Client: How does a nanobody grip a helical surface where greasy methionines and valines lie beside charged arginine and lysines? The target is the phosphocarrier protein HPr from Lacrimispora.

Target sequence: MKTFDYTVKGQSGIHARPAVKLAMESQKYKSKIMIFLDGKIADASDVMAIMEMNIKFGDIIKVEMTGADEELAYKNLRNFLLNNLPN

Starting nanobody: QVQLQESGGGLVQAGGSLRLSCAASGTTFSAYFMGWYRQAPGKERELVAGIFSDGDAEYADSVKSRFTISRDNAKNTVYLQMNSLKPEDTAVYYCAAILVGGGVRSYWGQGTQVTVSS

This is the structural model for those sequences.
Amino acid sequence: MKTFDYTVKGQSGIHARPAVKLAMESQKYKSKIMIFLDGKIADASDVMAIMEMNIKFGDIIKVEMTGADEELAYKNLRNFLLNNLPN
Amino acid sequence: QVQLQESGGGLVQAGGSLRLSCAASGTTFSAYFMGWYRQAPGKERELVAGIFSDGDAEYADSVKSRFTISRDNAKNTVYLQMNSLKPEDTAVYYCAAILVGGGVRSYWGQGTQVTVSS
Repeated sequence: MKTFDYTVKGQSGIHARPAVKLAMESQKYKSKIMIFLDGKIADASDVMAIMEMNIKFGDIIKVEMTGADEELAYKNLRNFLLNNLPN
Repeated sequence: QVQLQESGGGLVQAGGSLRLSCAASGTTFSAYFMGWYRQAPGKERELVAGIFSDGDAEYADSVKSRFTISRDNAKNTVYLQMNSLKPEDTAVYYCAAILVGGGVRSYWGQGTQVTVSS
């Protein structure tokens, strides 16, 4: 299992457009990818679940990856969040 | 209340093309995102392509450059043009609409079968 924290930089949080992009990236991996915020849990490949988390600017989400390709998912998803979810 | 109806599925030879249509209807229709998902037997449902209310589109890497999503606001319809089809594209294709405002709601069509033979 691989995990990292991410501080949300987009001023509008992870709303519909970033949620779609995150879900499309997450579905590339065989690993199960889960997002945690304040006791809420969402599958990172599920656009509706991500949007229902109501993730805001400055929130710190925990991302957890478990599976055969978890090292690849960790590297790529961490870079994706840092570089591809601008406001 | 939104209702979605897919059409255009069928059997096609590898390398061929199909155009899927998703007509939206209901008492009030307001979609911030409309997307095409697919599910092959024994696999998880995959978001293939989506289009936002401003016309911006997103594609899964597996279909980039081969599939094009578009919308016709006058007909309240979203299209998925599928070119250079492969057997791996065989699945039931579902249209979905996501509405945001006072909560997040989703609406799904019944699906249309796409079968690509070698």

Consultant: It has to cover nonpolar groups while accommodating the charges. Numbering here is sequential along each chain, not an antibody scheme. Every structure and binding effect we discuss comes from calculation rather than experiment.

The binder's CDR2 faces the target's helix from Ala16 to Met24, while CDR3 meets the target's Val47, Met48 and Met51. Each variant is compared with the template, the best design so far.

Client: What about valine in place of Phe52 with glutamate in place of Asp56, both in CDR2?

Consultant: The pair is predicted to weaken binding. Phe52 covers the target's Ala16, Arg17 and Val20, whereas valine reaches only Ala16. Glu56 still touches Arg17 but loses the salt bridge. New contacts from the binder's Phe33 and Tyr37 around the target's Val47 apparently cannot compensate, and either mutation could be responsible.

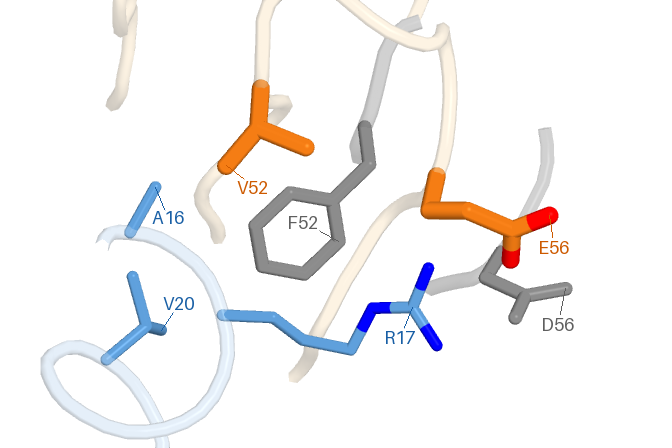
Valine in place of Phe52 and glutamate in place of Asp56, with the target's Ala16, Arg17 and Val20; close-ups show old side chains gray, new ones orange and target residues blue. Here and below, any dashes link polar atoms that lie close in one sampled model; the discussion ignores those that don't recur across predictions.

Client: And methionine in place of Tyr59 in CDR2, with tyrosine in place of Val100 in CDR3?

Consultant: The calculation is indifferent. Either residue at 59 only grazes the target's Met24. Tyr100 rests against the target's Met51, which valine hardly reaches, but the pair brings no net gain.

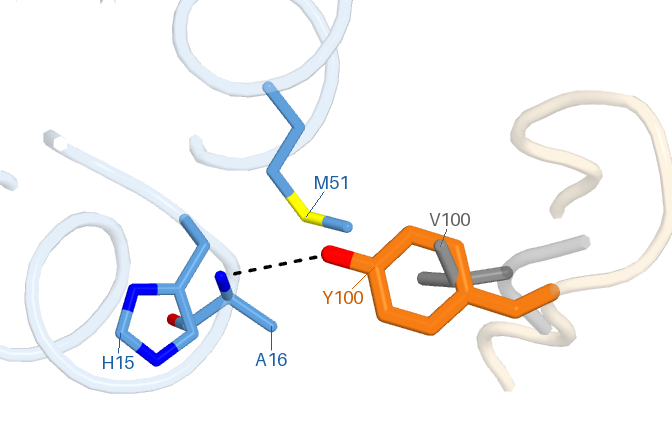
Tyrosine in place of Val100, with the target's His15, Ala16 and Met51.

Client: Serine in place of Phe52?

Consultant: This is strongly disfavored by the calculation, and no reliable bound arrangement emerges. A small polar side chain presumably cannot replace the ring's cover over the target's Ala16, Arg17 and Val20.

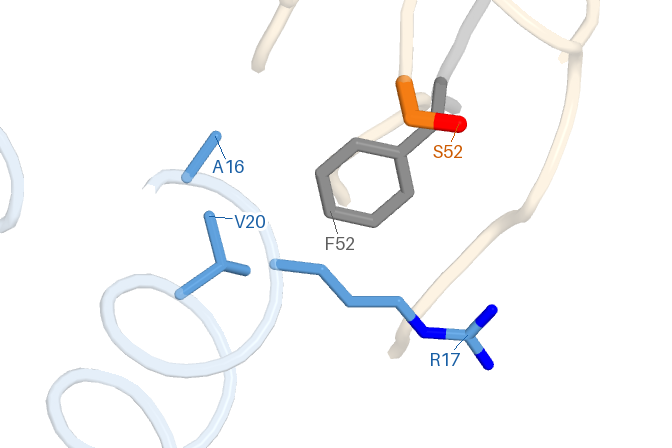
Serine in place of Phe52, with the target's Ala16, Arg17 and Val20.

Client: In CDR3, what does arginine in place of Ser106 do?

Consultant: Predicted binding is essentially unchanged. Arginine keeps serine's contact with the target's Met48 and adds a salt bridge to Asp46, but the binder's Ile98 loses Met48. Those effects may cancel.

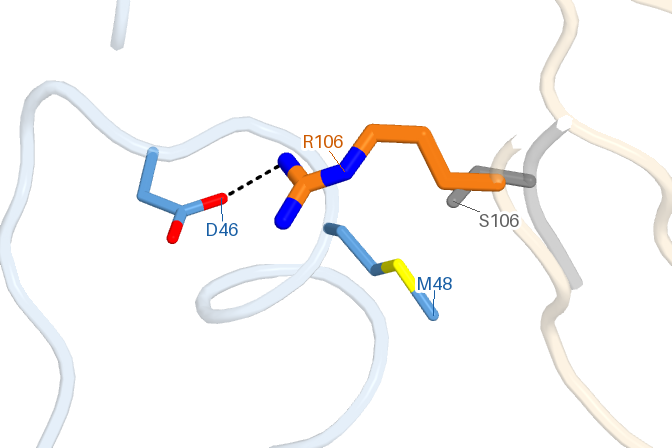
Arginine in place of Ser106, with the target's Asp46 and Met48.

Client: Asparagine in place of Asp54 and isoleucine in place of Glu58, in CDR2?

Consultant: Together they are predicted to destabilize the complex severely, leaving its geometry uncertain. Asp54 pairs with the target's Arg17, while Glu58 pairs with Lys21 and lies across Val20 and Met24. Removing both charges from a positive patch is a plausible cause, though their shares cannot be separated.

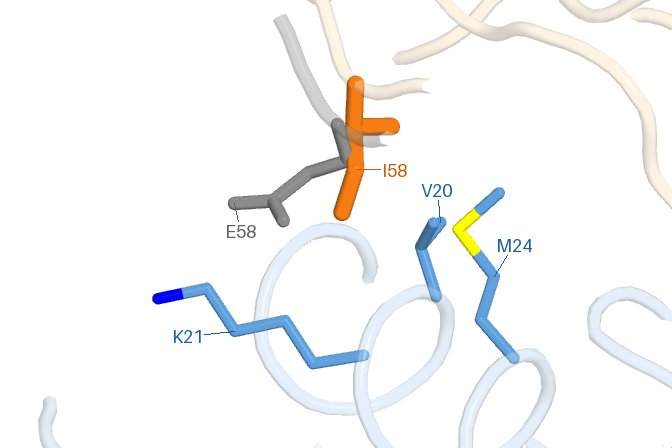
Isoleucine in place of Glu58, with the target's Val20, Lys21 and Met24.

Client: How does leucine in place of Phe52 fare?

Consultant: The modelled interface deteriorates. Leucine retains the target's Ala16 and Arg17 but misses Val20, although the binder's Phe33 and Tyr37 again gain contacts around Val47. Being nonpolar seems insufficient without the ring's reach.

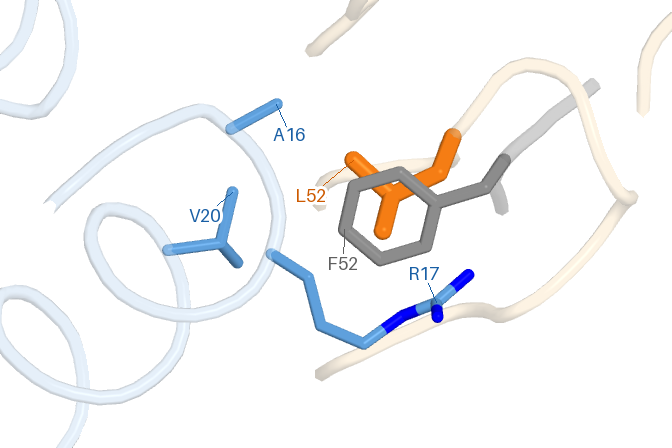
Leucine in place of Phe52, with the target's Ala16, Arg17 and Val20.

Client: Glycine in place of Ser106?

Consultant: Predicted binding holds steady. Contact with the target's Met48 becomes marginal, which suggests that serine's side chain contributes little.

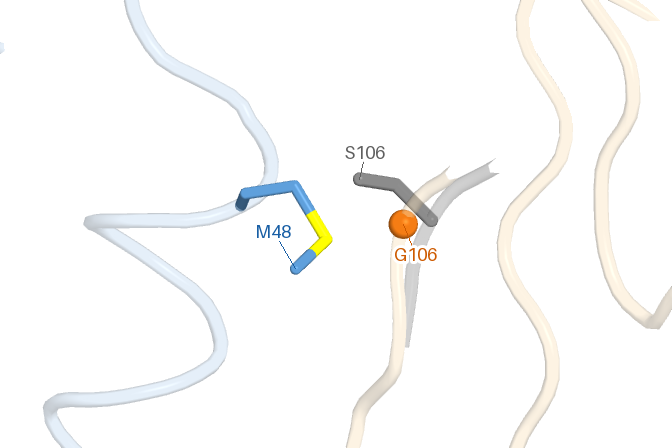
Glycine in place of Ser106, with the target's Met48.

Client: Tryptophan in place of Tyr59?

Consultant: That is predicted to weaken binding. Both rings merely brush the target's Met24, so the contacts do not explain the loss.

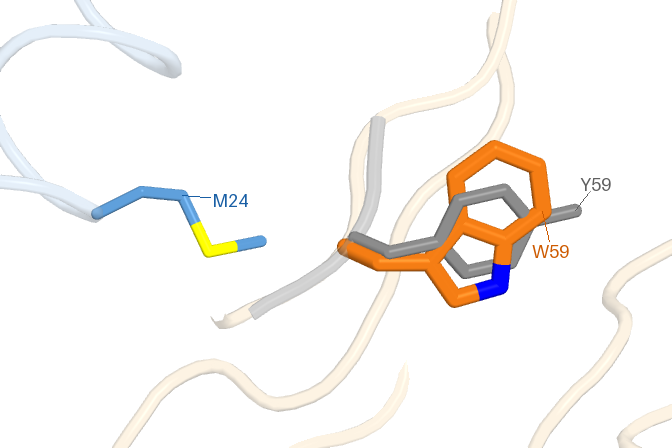
Tryptophan in place of Tyr59, with the target's Met24.

Client: And tyrosine in place of Phe52?

Consultant: The modelled interface is about as good as before. Tyrosine gives up the target's Ala16 but keeps Arg17 and Val20. Compared with leucine, valine and serine, this suggests that what matters is an aromatic ring spanning to Val20.

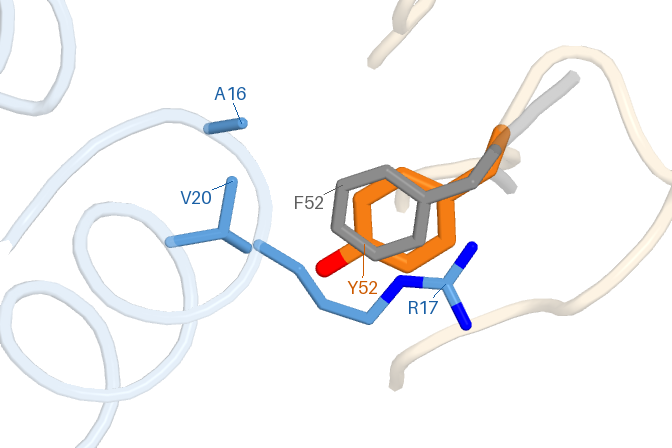
Tyrosine in place of Phe52, with the target's Ala16, Arg17 and Val20.

Client: What happens with arginine in place of Val104, in CDR3?

Consultant: It is predicted to strengthen binding. Like valine, arginine lies against the target's Met48 and Met51, and it adds a hydrogen bond to the Met51 backbone. The binder's Val100 also settles onto the target's Ala16. Either addition may help, and this variant becomes the template.

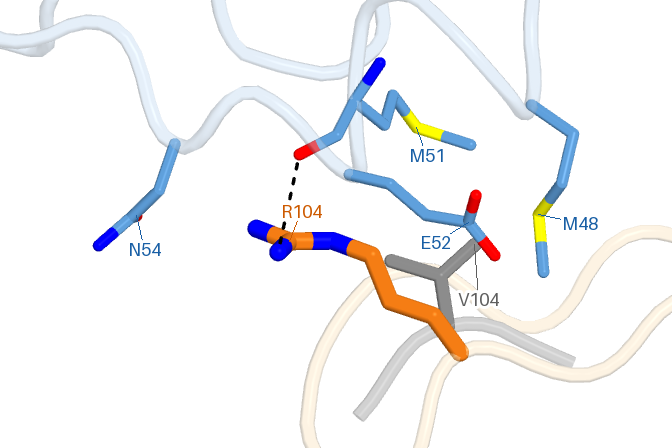
Arginine in place of Val104, with the target's Met48, Met51, Glu52 and Asn54.

Client: Aspartate in place of Phe52, together with isoleucine in place of Asp54?

Consultant: The pair is heavily disfavored by the calculation, which gives no dependable docking. It removes both the ring over the target's Val20 and Asp54's salt bridge to Arg17. An acid at 52 apparently cannot make up for that.

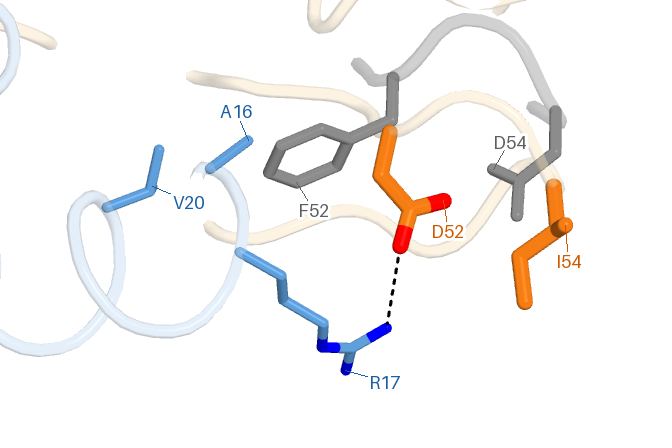
Aspartate in place of Phe52 and isoleucine in place of Asp54, with the target's Ala16, Arg17 and Val20.

Client: Asparagine in place of Glu58, with aspartate in place of Gly101 in CDR3?

Consultant: The modelled interface improves, and both mutations join the template. Asn58 stays against the target's Val20 and Met24, exchanging the Lys21 salt bridge for a hydrogen bond. A neutral amide may suit those nonpolar neighbours better. Position 101 has no lasting target contact either way, but it could affect the loop, so neither mutation gets sole credit.

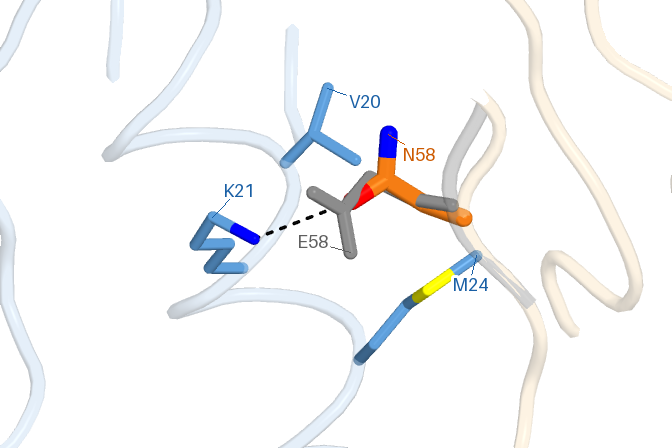
Asparagine in place of Glu58, with the target's Val20, Lys21 and Met24.

Client: Valine in place of Asn58 and lysine in place of Val100?

Consultant: This combination is predicted to destabilize the complex. Val58 keeps the target's Met24 but loses Val20 and the Lys21 hydrogen bond. Lys100 only skims Ala16, where valine sits firmly, and Met51. The binder's Phe52 also loses Ala16, and its Arg104 loses the target's Glu52. The damage could stem from either mutation.

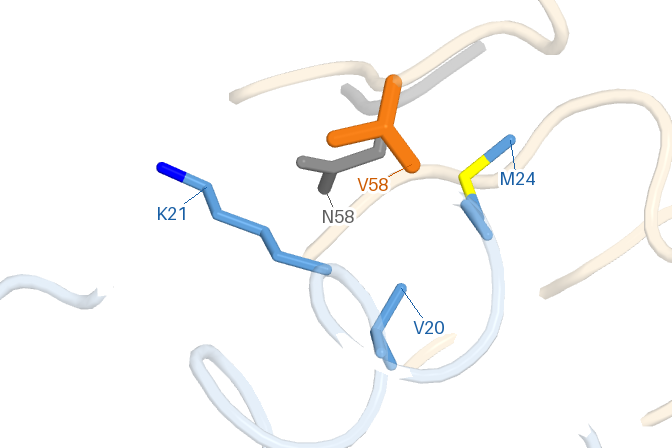
Valine in place of Asn58, with the target's Val20, Lys21 and Met24.

Client: What about valine in place of Arg104?

Consultant: The reversion is predicted to weaken binding sharply. In this template arginine touches the target's Met48 and Glu52, whereas valine touches Met48 and Met51. The binder's Ile98 loses the target's Val47, while its Glu44 gains a salt bridge to the target's Lys32. Valine may seat CDR3 less well, though the contacts hardly explain so large a drop.

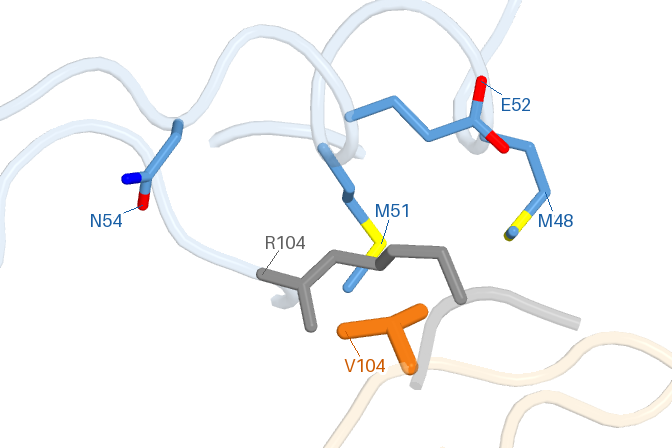
Valine in place of Arg104, with the target's Met48, Met51, Glu52 and Asn54.

Client: Glycine in place of Arg104?

Consultant: This is favored by the calculation and becomes the template. Glycine gives up arginine's hold on the target's Met48 and Glu52, only brushing Met48 and Met51, but the binder's framework Trp108 now meets Met48. Arginine's contacts are thus dispensable, and glycine's small size or backbone freedom may let the tryptophan approach.

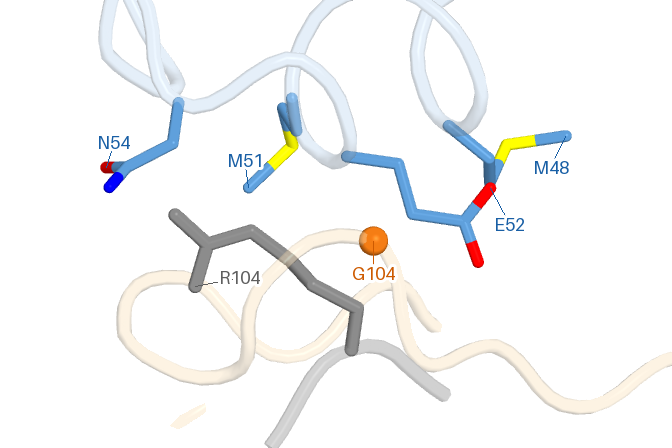
Glycine in place of Arg104, with the target's Met48, Met51, Glu52 and Asn54.

Client: Serine in place of Gly104?

Consultant: The modelled interface deteriorates. Serine gains contact with the target's Glu52, but the binder's Trp108 loses Met48. Even a small side chain seems to disturb the arrangement glycine allows.

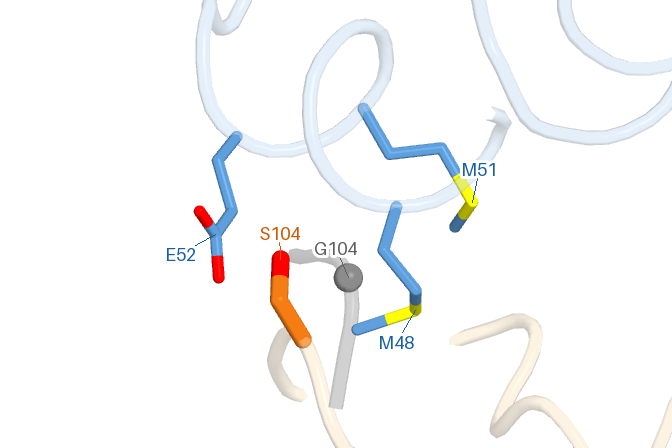
Serine in place of Gly104, with the target's Met48, Met51 and Glu52.

Client: Tryptophan in place of Phe33 in CDR1, with tyrosine in place of Gly104?

Consultant: These are disfavored by the calculation. Trp33 covers the target's Val20 just as phenylalanine does, and Tyr104 adds packing against Met51 and Glu52. Losing glycine may be the cost, but the larger ring at 33 could also matter.

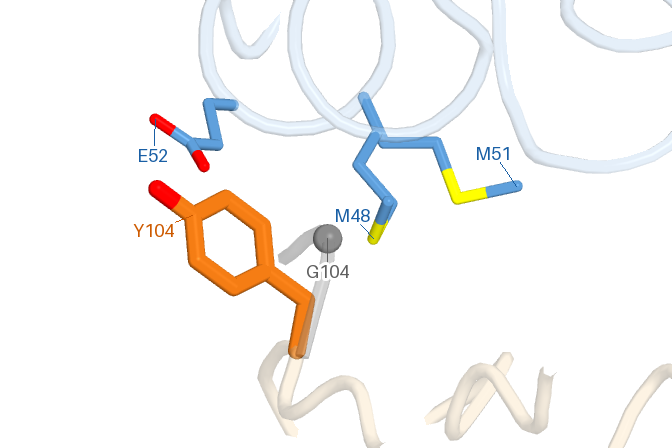
Tyrosine in place of Gly104, with the target's Met48, Met51 and Glu52.

Client: Which design comes out best overall?

Consultant: The one with asparagine in place of Glu58, aspartate in place of Gly101 and glycine in place of Val104. It is predicted to bind far better than the start, with a confidently modelled interface.

Final nanobody: QVQLQESGGGLVQAGGSLRLSCAASGTTFSAYFMGWYRQAPGKERELVAGIFSDGDANYADSVKSRFTISRDNAKNTVYLQMNSLKPEDTAVYYCAAILVDGGGRSYWGQGTQVTVSS

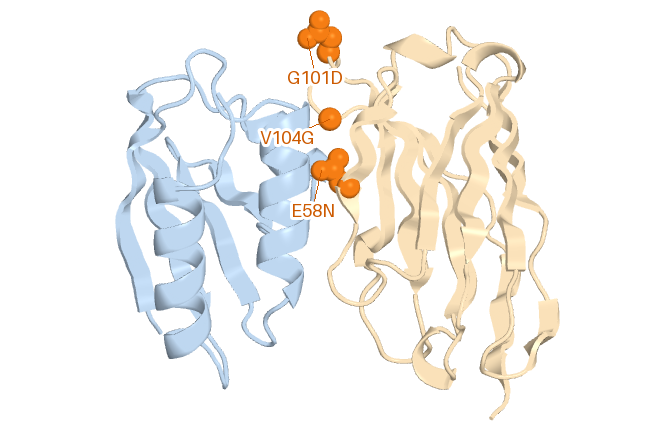
The whole final complex, with the target pale blue, the binder pale orange and side chains that differ from the start as orange spheres.

Client: So what does this target want from a binder?

Consultant: The predictions favor an aromatic ring at binder position 52 over the target's Arg17 and Val20, with Asp54 and Asp56 pairing with Arg17, though neither acid is tested alone. Asparagine at 58, accompanied by Asp101, suits the target's Val20 and Met24, even though its Lys21 hydrogen bond is absent from the final model. The target's Val47, Met48 and Met51 take nonpolar cover from the binder's Ile98, joined at Met48 by Trp108 when 104 is glycine.

In supporting roles, the binder's Phe33, Leu47 and Val100 cover the target's Val20, Met24 and Ala16 respectively. Its Asp61 and Glu44 pair with the target's Lys28 and Lys32, although Glu44 also sits near the like-charged Asp43.

The predictions argue against small or aliphatic residues at 52, stripping several acids from CDR2 at once, tryptophan at 59, and valine or serine replacing glycine at 104. Position 106 is tolerant, and an added salt bridge there brings no computed benefit.